Student: What is the target?

Tutor: It is a 2Fe-2S ferredoxin-type domain-containing protein from Gammaproteobacteria. The site combines a hydrophobic patch on its strands with neighbouring loops and several acidic side chains.

Student: The target's sequence is: MARIRINGGPWRKVMPGSSLLGLIKGRGGVPIHTSCGLGSCGSDIVLILSGMEHLSAPFPTELRTLAAEEAPANARLSCVTKLMDGDVEVEVPDYSLEQPAA

The starting binder, a nanobody, is: QVQLQESGGGLVQAGGSLRLSCAASERLSSIEQMGWFRQGPGKEREFAAAIVRWRGRIYYADSVKGRFTISRDNDKNTVYLQMNSLKPDDTAVYYCAASKIATLTLVDREEEYDYWGQGTQVTVSS

Folding the sequences together gives this model.
Amino acid sequence: MARIRINGGPWRKVMPGSSLLGLIKGRGGVPIHTSCGLGSCGSDIVLILSGMEHLSAPFPTELRTLAAEEAPANARLSCVTKLMDGDVEVEVPDYSLEQPAA
Amino acid sequence: QVQLQESGGGLVQAGGSLRLSCAASERLSSIEQMGWFRQGPGKEREFAAAIVRWRGRIYYADSVKGRFTISRDNDKNTVYLQMNSLKPDDTAVYYCAASKIATLTLVDREEEYDYWGQGTQVTVSS
């Protein structure tokens, strides 16, 4: 059994092995910016509030991208991360608040 | 494991300024967010300000926005709270708190912080 909670919302039962990006963009999810889908850009960084041990291990490309972004220790790239089992809590940053009108 | 020590509290007249310091026992690079909470007489502890290492994001409670400034000094492993235009209502015990995870929109929740200082008293007289 696998469950996800996004941005403090309700816990949802999900299919083990689902990608975080798919769960976040899907039913019961929230908006998230995605530009590459390959784990080589930082546009889909999400924060793991609990349950990191239930996620697929990061590949070297993801680790390099997260390091280049100086991302938090609890960050993952949602496009290349899968929830394997158990429960995960995720916060999706609101990138619209960080981009001033110009 | 992270130990936090506040300093800089004291008595100040209304309109005055104080700078609080919070020294951490670990490098700030290993701490994802630090915050200041305060508890006034007869009140529940409330959020004042937080700083998140990632992209230098800073958050303030509405009651202190524009008067308080949070900052960090990585070389000194210290976070500061510069408090200007102090009012009697700012009288409180101020607590420094830290977390090893970043929680952006949840930075104002006490339960998101695992490490706490002992607090420093700030008293603002009229």

How do they meet?

Tutor: The binder's CDR2 and CDR3 loops cover target Leu47, Leu49, Pro72 and Pro93 and reach nearby glutamates, with help from CDR1. Numbering runs sequentially along each chain. All structures and binding effects here come from computer modelling rather than measurement. Each candidate is compared with the baseline, the best design so far.

Student: What happens with isoleucine in place of Glu32 and methionine in place of Lys100 in the binder?

Tutor: Glu32 packs against target Pro72 and hydrogen-bonds to the Ala73 backbone, while Lys100 only grazes Ala73. Predicted affinity is much lower. No reliable pose emerges, so neither substitution can be singled out.

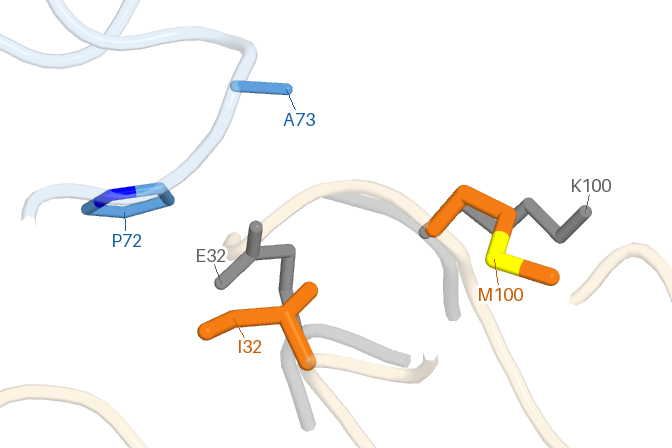
Isoleucine in place of Glu32 and methionine in place of Lys100 near target Pro72 and Ala73, with old side chains gray, new ones orange and target residues blue. These views use one predicted model apiece and draw its polar contacts as dashes; the text counts only contacts that most of the models share.

Student: And isoleucine in place of Arg53, with valine in place of Ile101?

Tutor: Arg53 hydrogen-bonds to the target backbone at Glu70 and Ala71; Ile101 rests against Leu49 and Asn74. This is a predicted loss. Valine keeps both partners, but Ile53 makes no lasting contact, so the missing hydrogen bonds are a plausible cause.

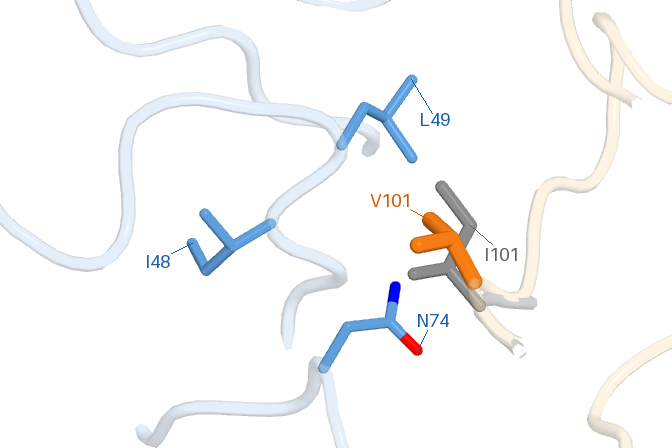
Valine in place of Ile101, beside target Leu49 and Asn74.

Student: What about tyrosine in place of Arg55 and isoleucine in place of Leu106?

Tutor: Arg55 forms salt bridges with target Glu69 and Glu98, and Leu106 brushes Leu49 and Glu91. The pair is predicted to be tolerated, without displacing the baseline. The bridges disappear while Ile106 packs against Leu49, so either they matter little or the packing compensates.

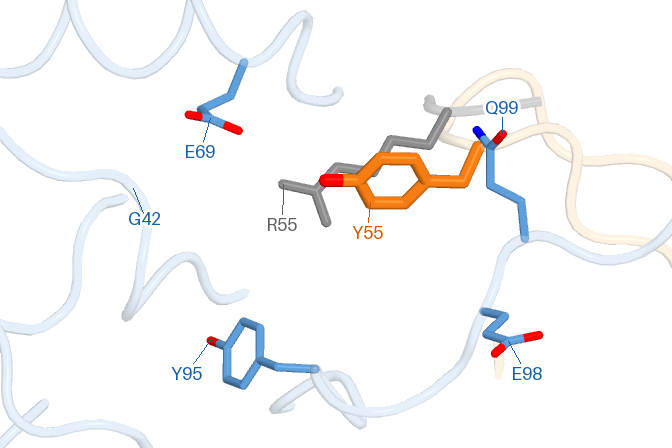
Tyrosine in place of Arg55, near target Glu69 and Glu98.

Student: Suppose we put arginine in place of Thr105.

Tutor: Thr105, in CDR3, hydrogen-bonds to target Glu91 through both backbone and side chain. The candidate outperforms in silico and becomes the baseline. Arginine keeps the backbone bond, lies against Glu91 and reaches Asn7 with a hydrogen bond. Binder residues 103 and 104 also gain bonds to Glu91, though they lose some packing. Length and positive charge probably suit this acidic area.

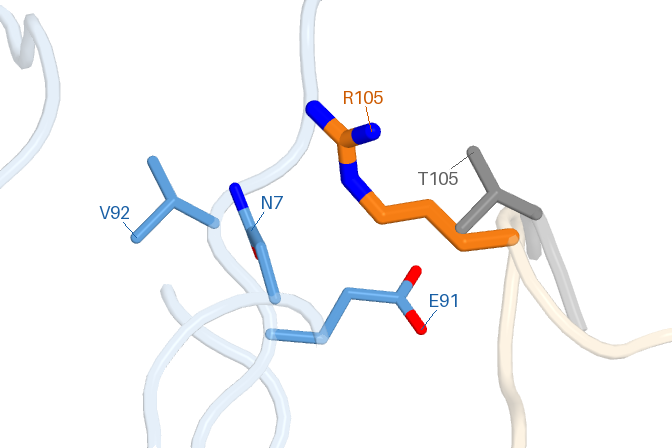
Arginine in place of Thr105, with target Asn7, Glu91 and Val92.

Student: How about alanine in place of Gln33 and tyrosine in place of Ile101?

Tutor: Gln33 has no stable target contact, whereas Ile101 touches Leu49 and Asn74. The result is a far poorer predicted binder. Tyrosine keeps Asn74 but loses Leu49, perhaps because the ring fits badly, although Gln33 might also support the binder's own loops.

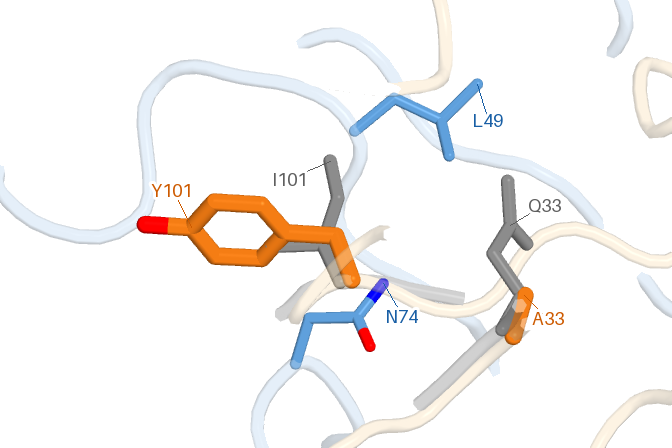
Alanine in place of Gln33 and tyrosine in place of Ile101, with target Leu49 and Asn74.

Student: What does tyrosine in place of Arg105 do?

Tutor: Arg105 packs against and hydrogen-bonds to target Asn7 and Glu91. Predicted affinity is lower. Tyrosine keeps the packing and bonds to the Val92 backbone, but the Asn7 bond goes, as does binder Thr103's bond to Glu91. Bulk apparently cannot replace a flexible, charged side chain.

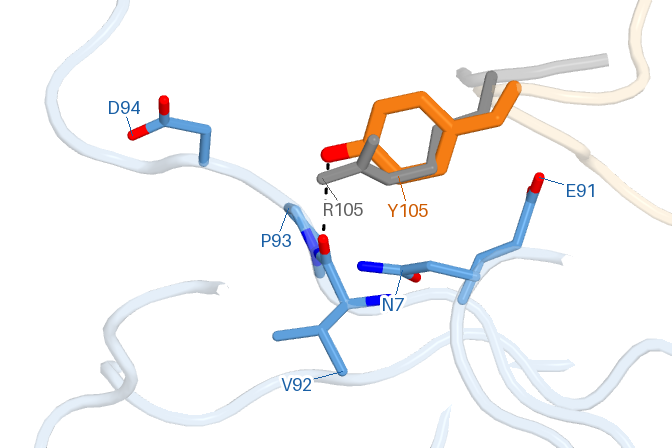
Tyrosine in place of Arg105, with target Asn7, Glu91 and Val92.

Student: And isoleucine in place of Trp54, with asparagine in place of Ile101?

Tutor: Trp54, in CDR2, spans target Ile45, Leu47, Ala71, Pro72, Pro93 and Tyr95, while Ile101 covers Leu49 and Asn74. The predicted loss is large. The pose shifts, Ile54 retains only Pro72, and Asn101 has no steady partner. Weakening both hydrophobic contacts at once probably unseats the binder.

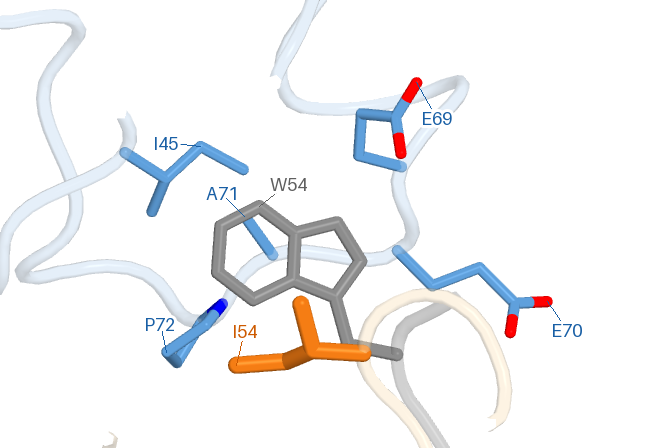
Isoleucine in place of Trp54 near target Ile45, Ala71 and Pro72, with the old binder overlaid on the new pose.

Student: What about aspartate in place of Glu32?

Tutor: Glu32 holds target Pro72 and the Ala73 backbone. This candidate underperforms in silico. Aspartate keeps both contacts, but CDR3 rearranges, gaining some packing while losing hydrogen bonds to Glu91 and Ile101's contact with Leu49. The shorter side chain may alter how the binder sits.

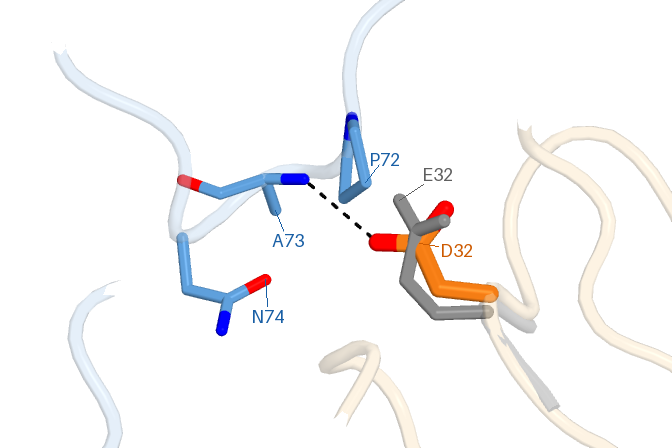
Aspartate in place of Glu32, beside target Pro72 and Ala73.

Student: How do glutamate in place of Leu104 and threonine in place of Arg105 fare?

Tutor: Both old residues bond to target Glu91 through their backbones, and Arg105 also reaches Asn7. The combination is predicted to be severely damaging. Thr105 gives up Asn7, and Glu104 only skims the surface near Glu91 and Asp94. Charge repulsion probably adds to the cost of removing arginine.

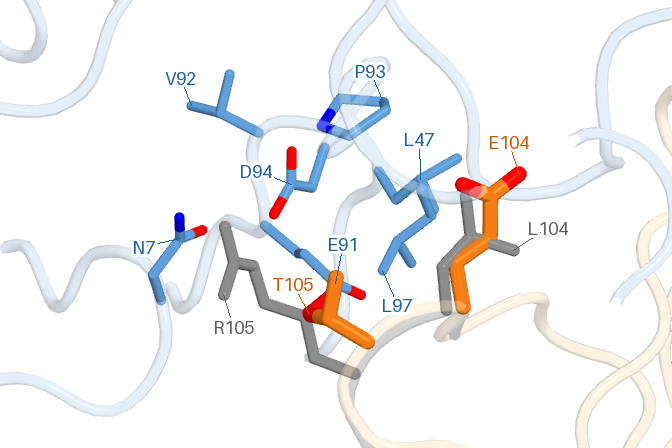
Glutamate in place of Leu104 and threonine in place of Arg105, near target Asn7, Glu91 and Asp94.

Student: And tyrosine in place of Ile101, with serine in place of Ala102?

Tutor: Ile101 meets target Leu49 and Asn74; Ala102 touches Pro72 and bonds to Asn74 through its backbone. Predicted affinity is far lower. The complex cannot be placed confidently. Tyrosine at 101 again accompanies a loss, though serine could contribute.

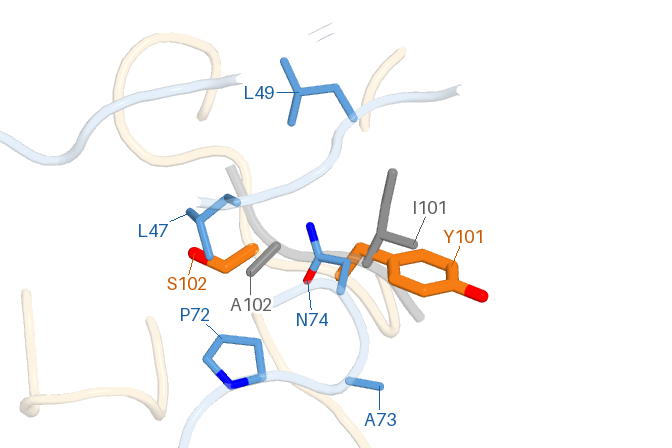
Tyrosine in place of Ile101 and serine in place of Ala102, near target Leu49, Pro72 and Asn74.

Student: What follows from arginine in place of Gly56 and methionine in place of Arg57?

Tutor: In the baseline, these CDR2 residues only graze the target's tail, Gly56 at Pro100 and Ala101, and Arg57 at Leu97 and Gln99. The pair gives a predicted gain and is carried forward. Arg56 has no persistent contact and Met57 just brushes Glu98, so contacts do not explain it.

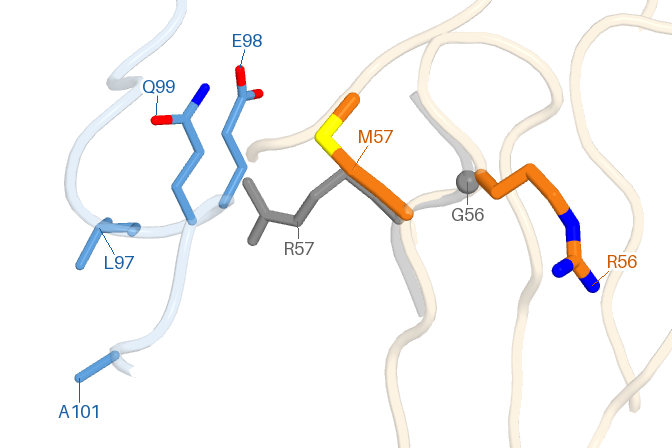
Arginine in place of Gly56 and methionine in place of Arg57, near target Leu97, Glu98 and Gln99.

Student: What about leucine in place of Arg55 and alanine in place of Leu104?

Tutor: Arg55 now lies against target Tyr95, and Leu104's backbone bonds to Glu91. This candidate underperforms badly in silico. Leu55 keeps Tyr95, but Ala104 merely packs against Glu91, and binder Arg53 and Thr103 each lose a hydrogen bond. Those losses may outweigh a new salt bridge from Arg105 to Glu91.

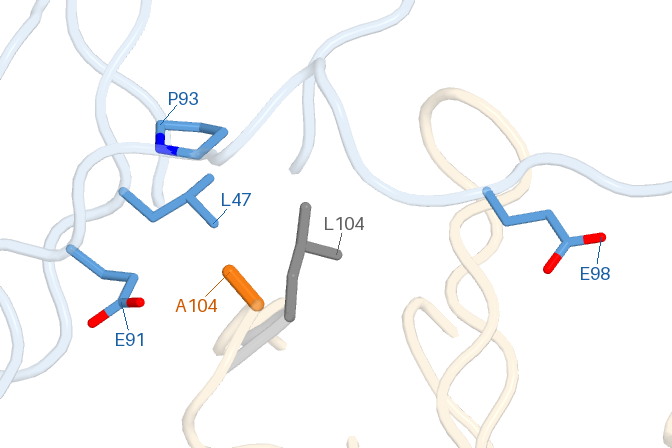
Alanine in place of Leu104, near target Leu47, Glu91 and Pro93.

Student: And tyrosine in place of Arg53, with histidine in place of Ile101?

Tutor: Arg53 bonds to the target backbone at Glu70 and Ala71, and Ile101 sits against Leu49 and Asn74. A large predicted loss follows. With no trustworthy pose, a poor fit for either ring is only a guess.

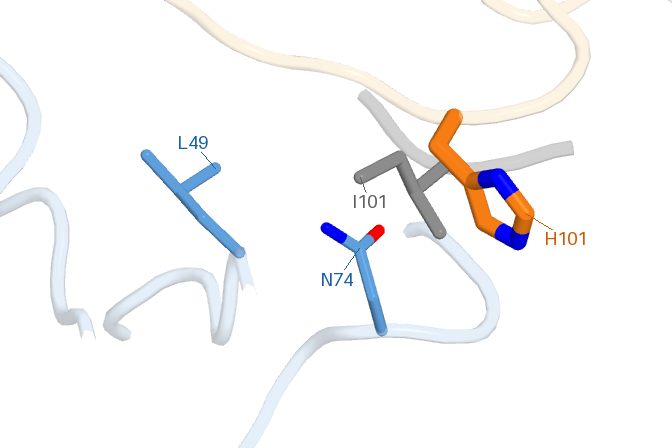
Histidine in place of Ile101, beside target Leu49 and Asn74.

Student: How about serine in place of Glu32 and histidine in place of Leu106?

Tutor: Glu32 contacts target Pro72 and Ala73, bonding to the latter's backbone; Leu106 lightly touches Leu49 and Glu91. This is a much poorer predicted binder. Serine scarcely reaches the loop, histidine finds no stable partner, and binder Arg53 loses its bonds to Glu70 and Ala71. As with aspartate, position 32 may be too short.

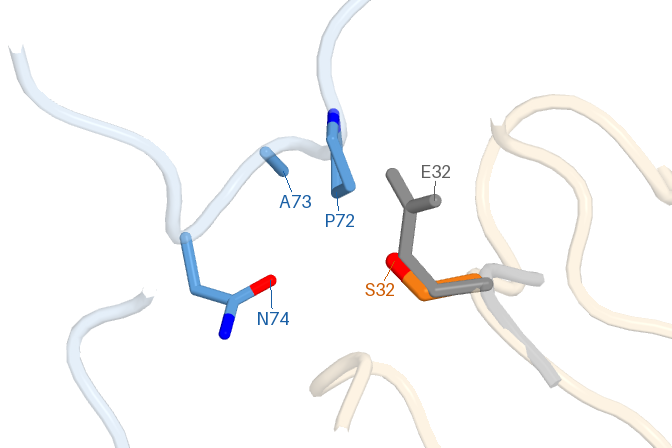
Serine in place of Glu32, near target Pro72 and Ala73.

Student: What happens with phenylalanine in place of Leu104 and valine in place of Arg105?

Tutor: Both old backbones bond to target Glu91, and Arg105 also bonds to Asn7 and the Val92 backbone. The pair is predicted to be very damaging. Phenylalanine adds packing against Pro93, but valine cannot make arginine's side-chain bonds. Extra hydrophobic contact seems a poor trade here.

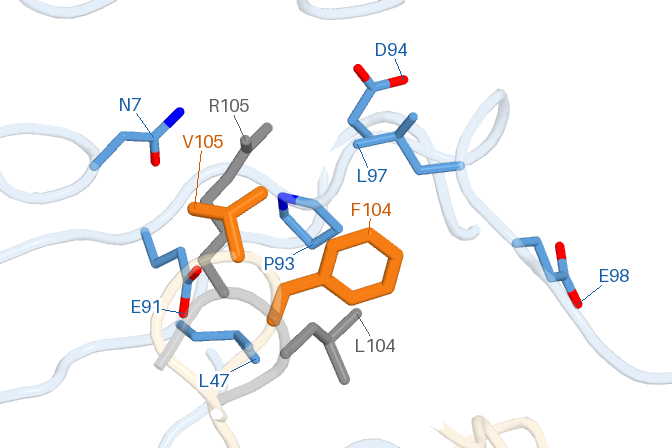
Phenylalanine in place of Leu104 and valine in place of Arg105, near target Asn7, Glu91 and Pro93.

Student: And isoleucine in place of Thr103, with threonine in place of Leu104?

Tutor: Thr103 hydrogen-bonds to target Glu91, as does Leu104's backbone. Predicted affinity is higher, making this the baseline. Ile103 makes only glancing contact, but Thr104 keeps the backbone bond, packs against Leu47 and Asp94, and adds bonds to Glu91 and the Asp94 backbone. Binder Tyr59 bonds there too, while Glu32 and Arg53 each lose a bond. Threonine's mix of hydroxyl and methyl probably suits this spot, though neither substitution appears alone.

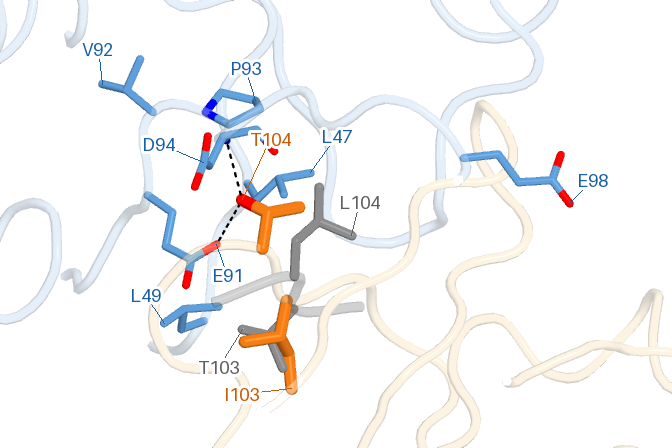
Isoleucine in place of Thr103 and threonine in place of Leu104, with target Leu47, Leu49, Glu91 and Asp94.

Student: What about lysine in place of Arg105?

Tutor: Arg105 lies against target Asn7, Glu91 and Asp94, bonding to Glu91 and Val92. Predicted affinity is essentially unchanged, so arginine stays. Lysine loses only the Val92 bond, suggesting that length and charge matter more.

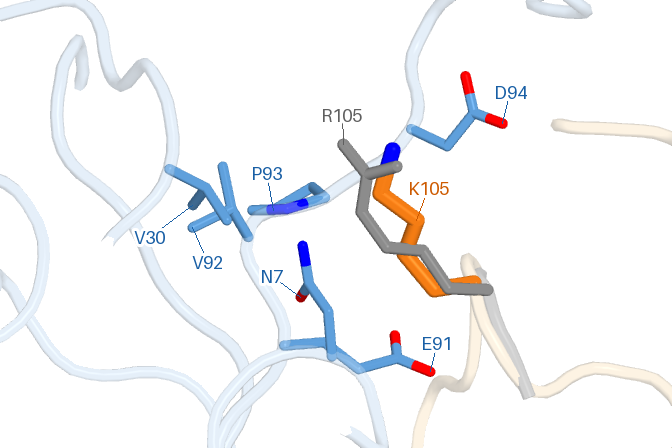
Lysine in place of Arg105, with target Asn7, Glu91, Val92 and Asp94.

Student: And serine in place of Tyr59?

Tutor: Tyr59 hydrogen-bonds to the target's Asp94 backbone. The substitution is predicted to be tolerated, and the baseline stands. That bond disappears, but binder Met57 and Ile58 gain contacts with target Leu97, which may compensate.

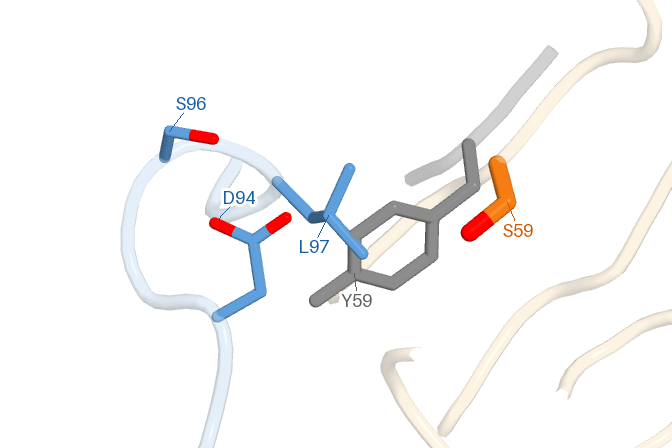
Serine in place of Tyr59, near target Asp94 and Leu97.

Student: Which design comes out best?

Tutor: The one carrying Arg56, Met57, Ile103, Thr104 and Arg105. It is a far better predicted binder than the start, with a confidently modelled interface.

Its sequence is: QVQLQESGGGLVQAGGSLRLSCAASERLSSIEQMGWFRQGPGKEREFAAAIVRWRRMIYYADSVKGRFTISRDNDKNTVYLQMNSLKPDDTAVYYCAASKIAITRLVDREEEYDYWGQGTQVTVSS

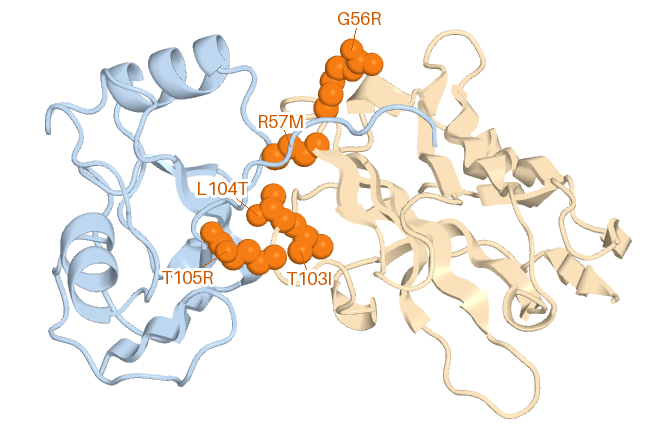
The final complex, with the target pale blue, the binder pale orange and side chains that differ from the start as orange spheres.

Student: So what does this target want from a binder?

Tutor: The predictions favor hydrophobic cover beside a hydrogen-bond network. Binder Trp54 spreads across the patch around target Leu47, Pro72 and Pro93, while Ile101 and the small Ala102 meet Leu49, Pro72 and Asn74. The backbone of binder residues 104 to 106 bonds to target Glu91, with small, polar threonine at 104 and a long, positive side chain at 105. Glutamate at 32 and arginine at 53 hold the target's loop around Pro72. Binder positions 55 and 59 look more forgiving.

The predictions argue against shortening Glu32 or putting tyrosine at 105. From paired substitutions, and so less certainly, they also disfavor shrinking Trp54, replacing Arg53, putting rings or polar groups at 101, and adding negative charge at 104, beside the target's Glu91 and Asp94.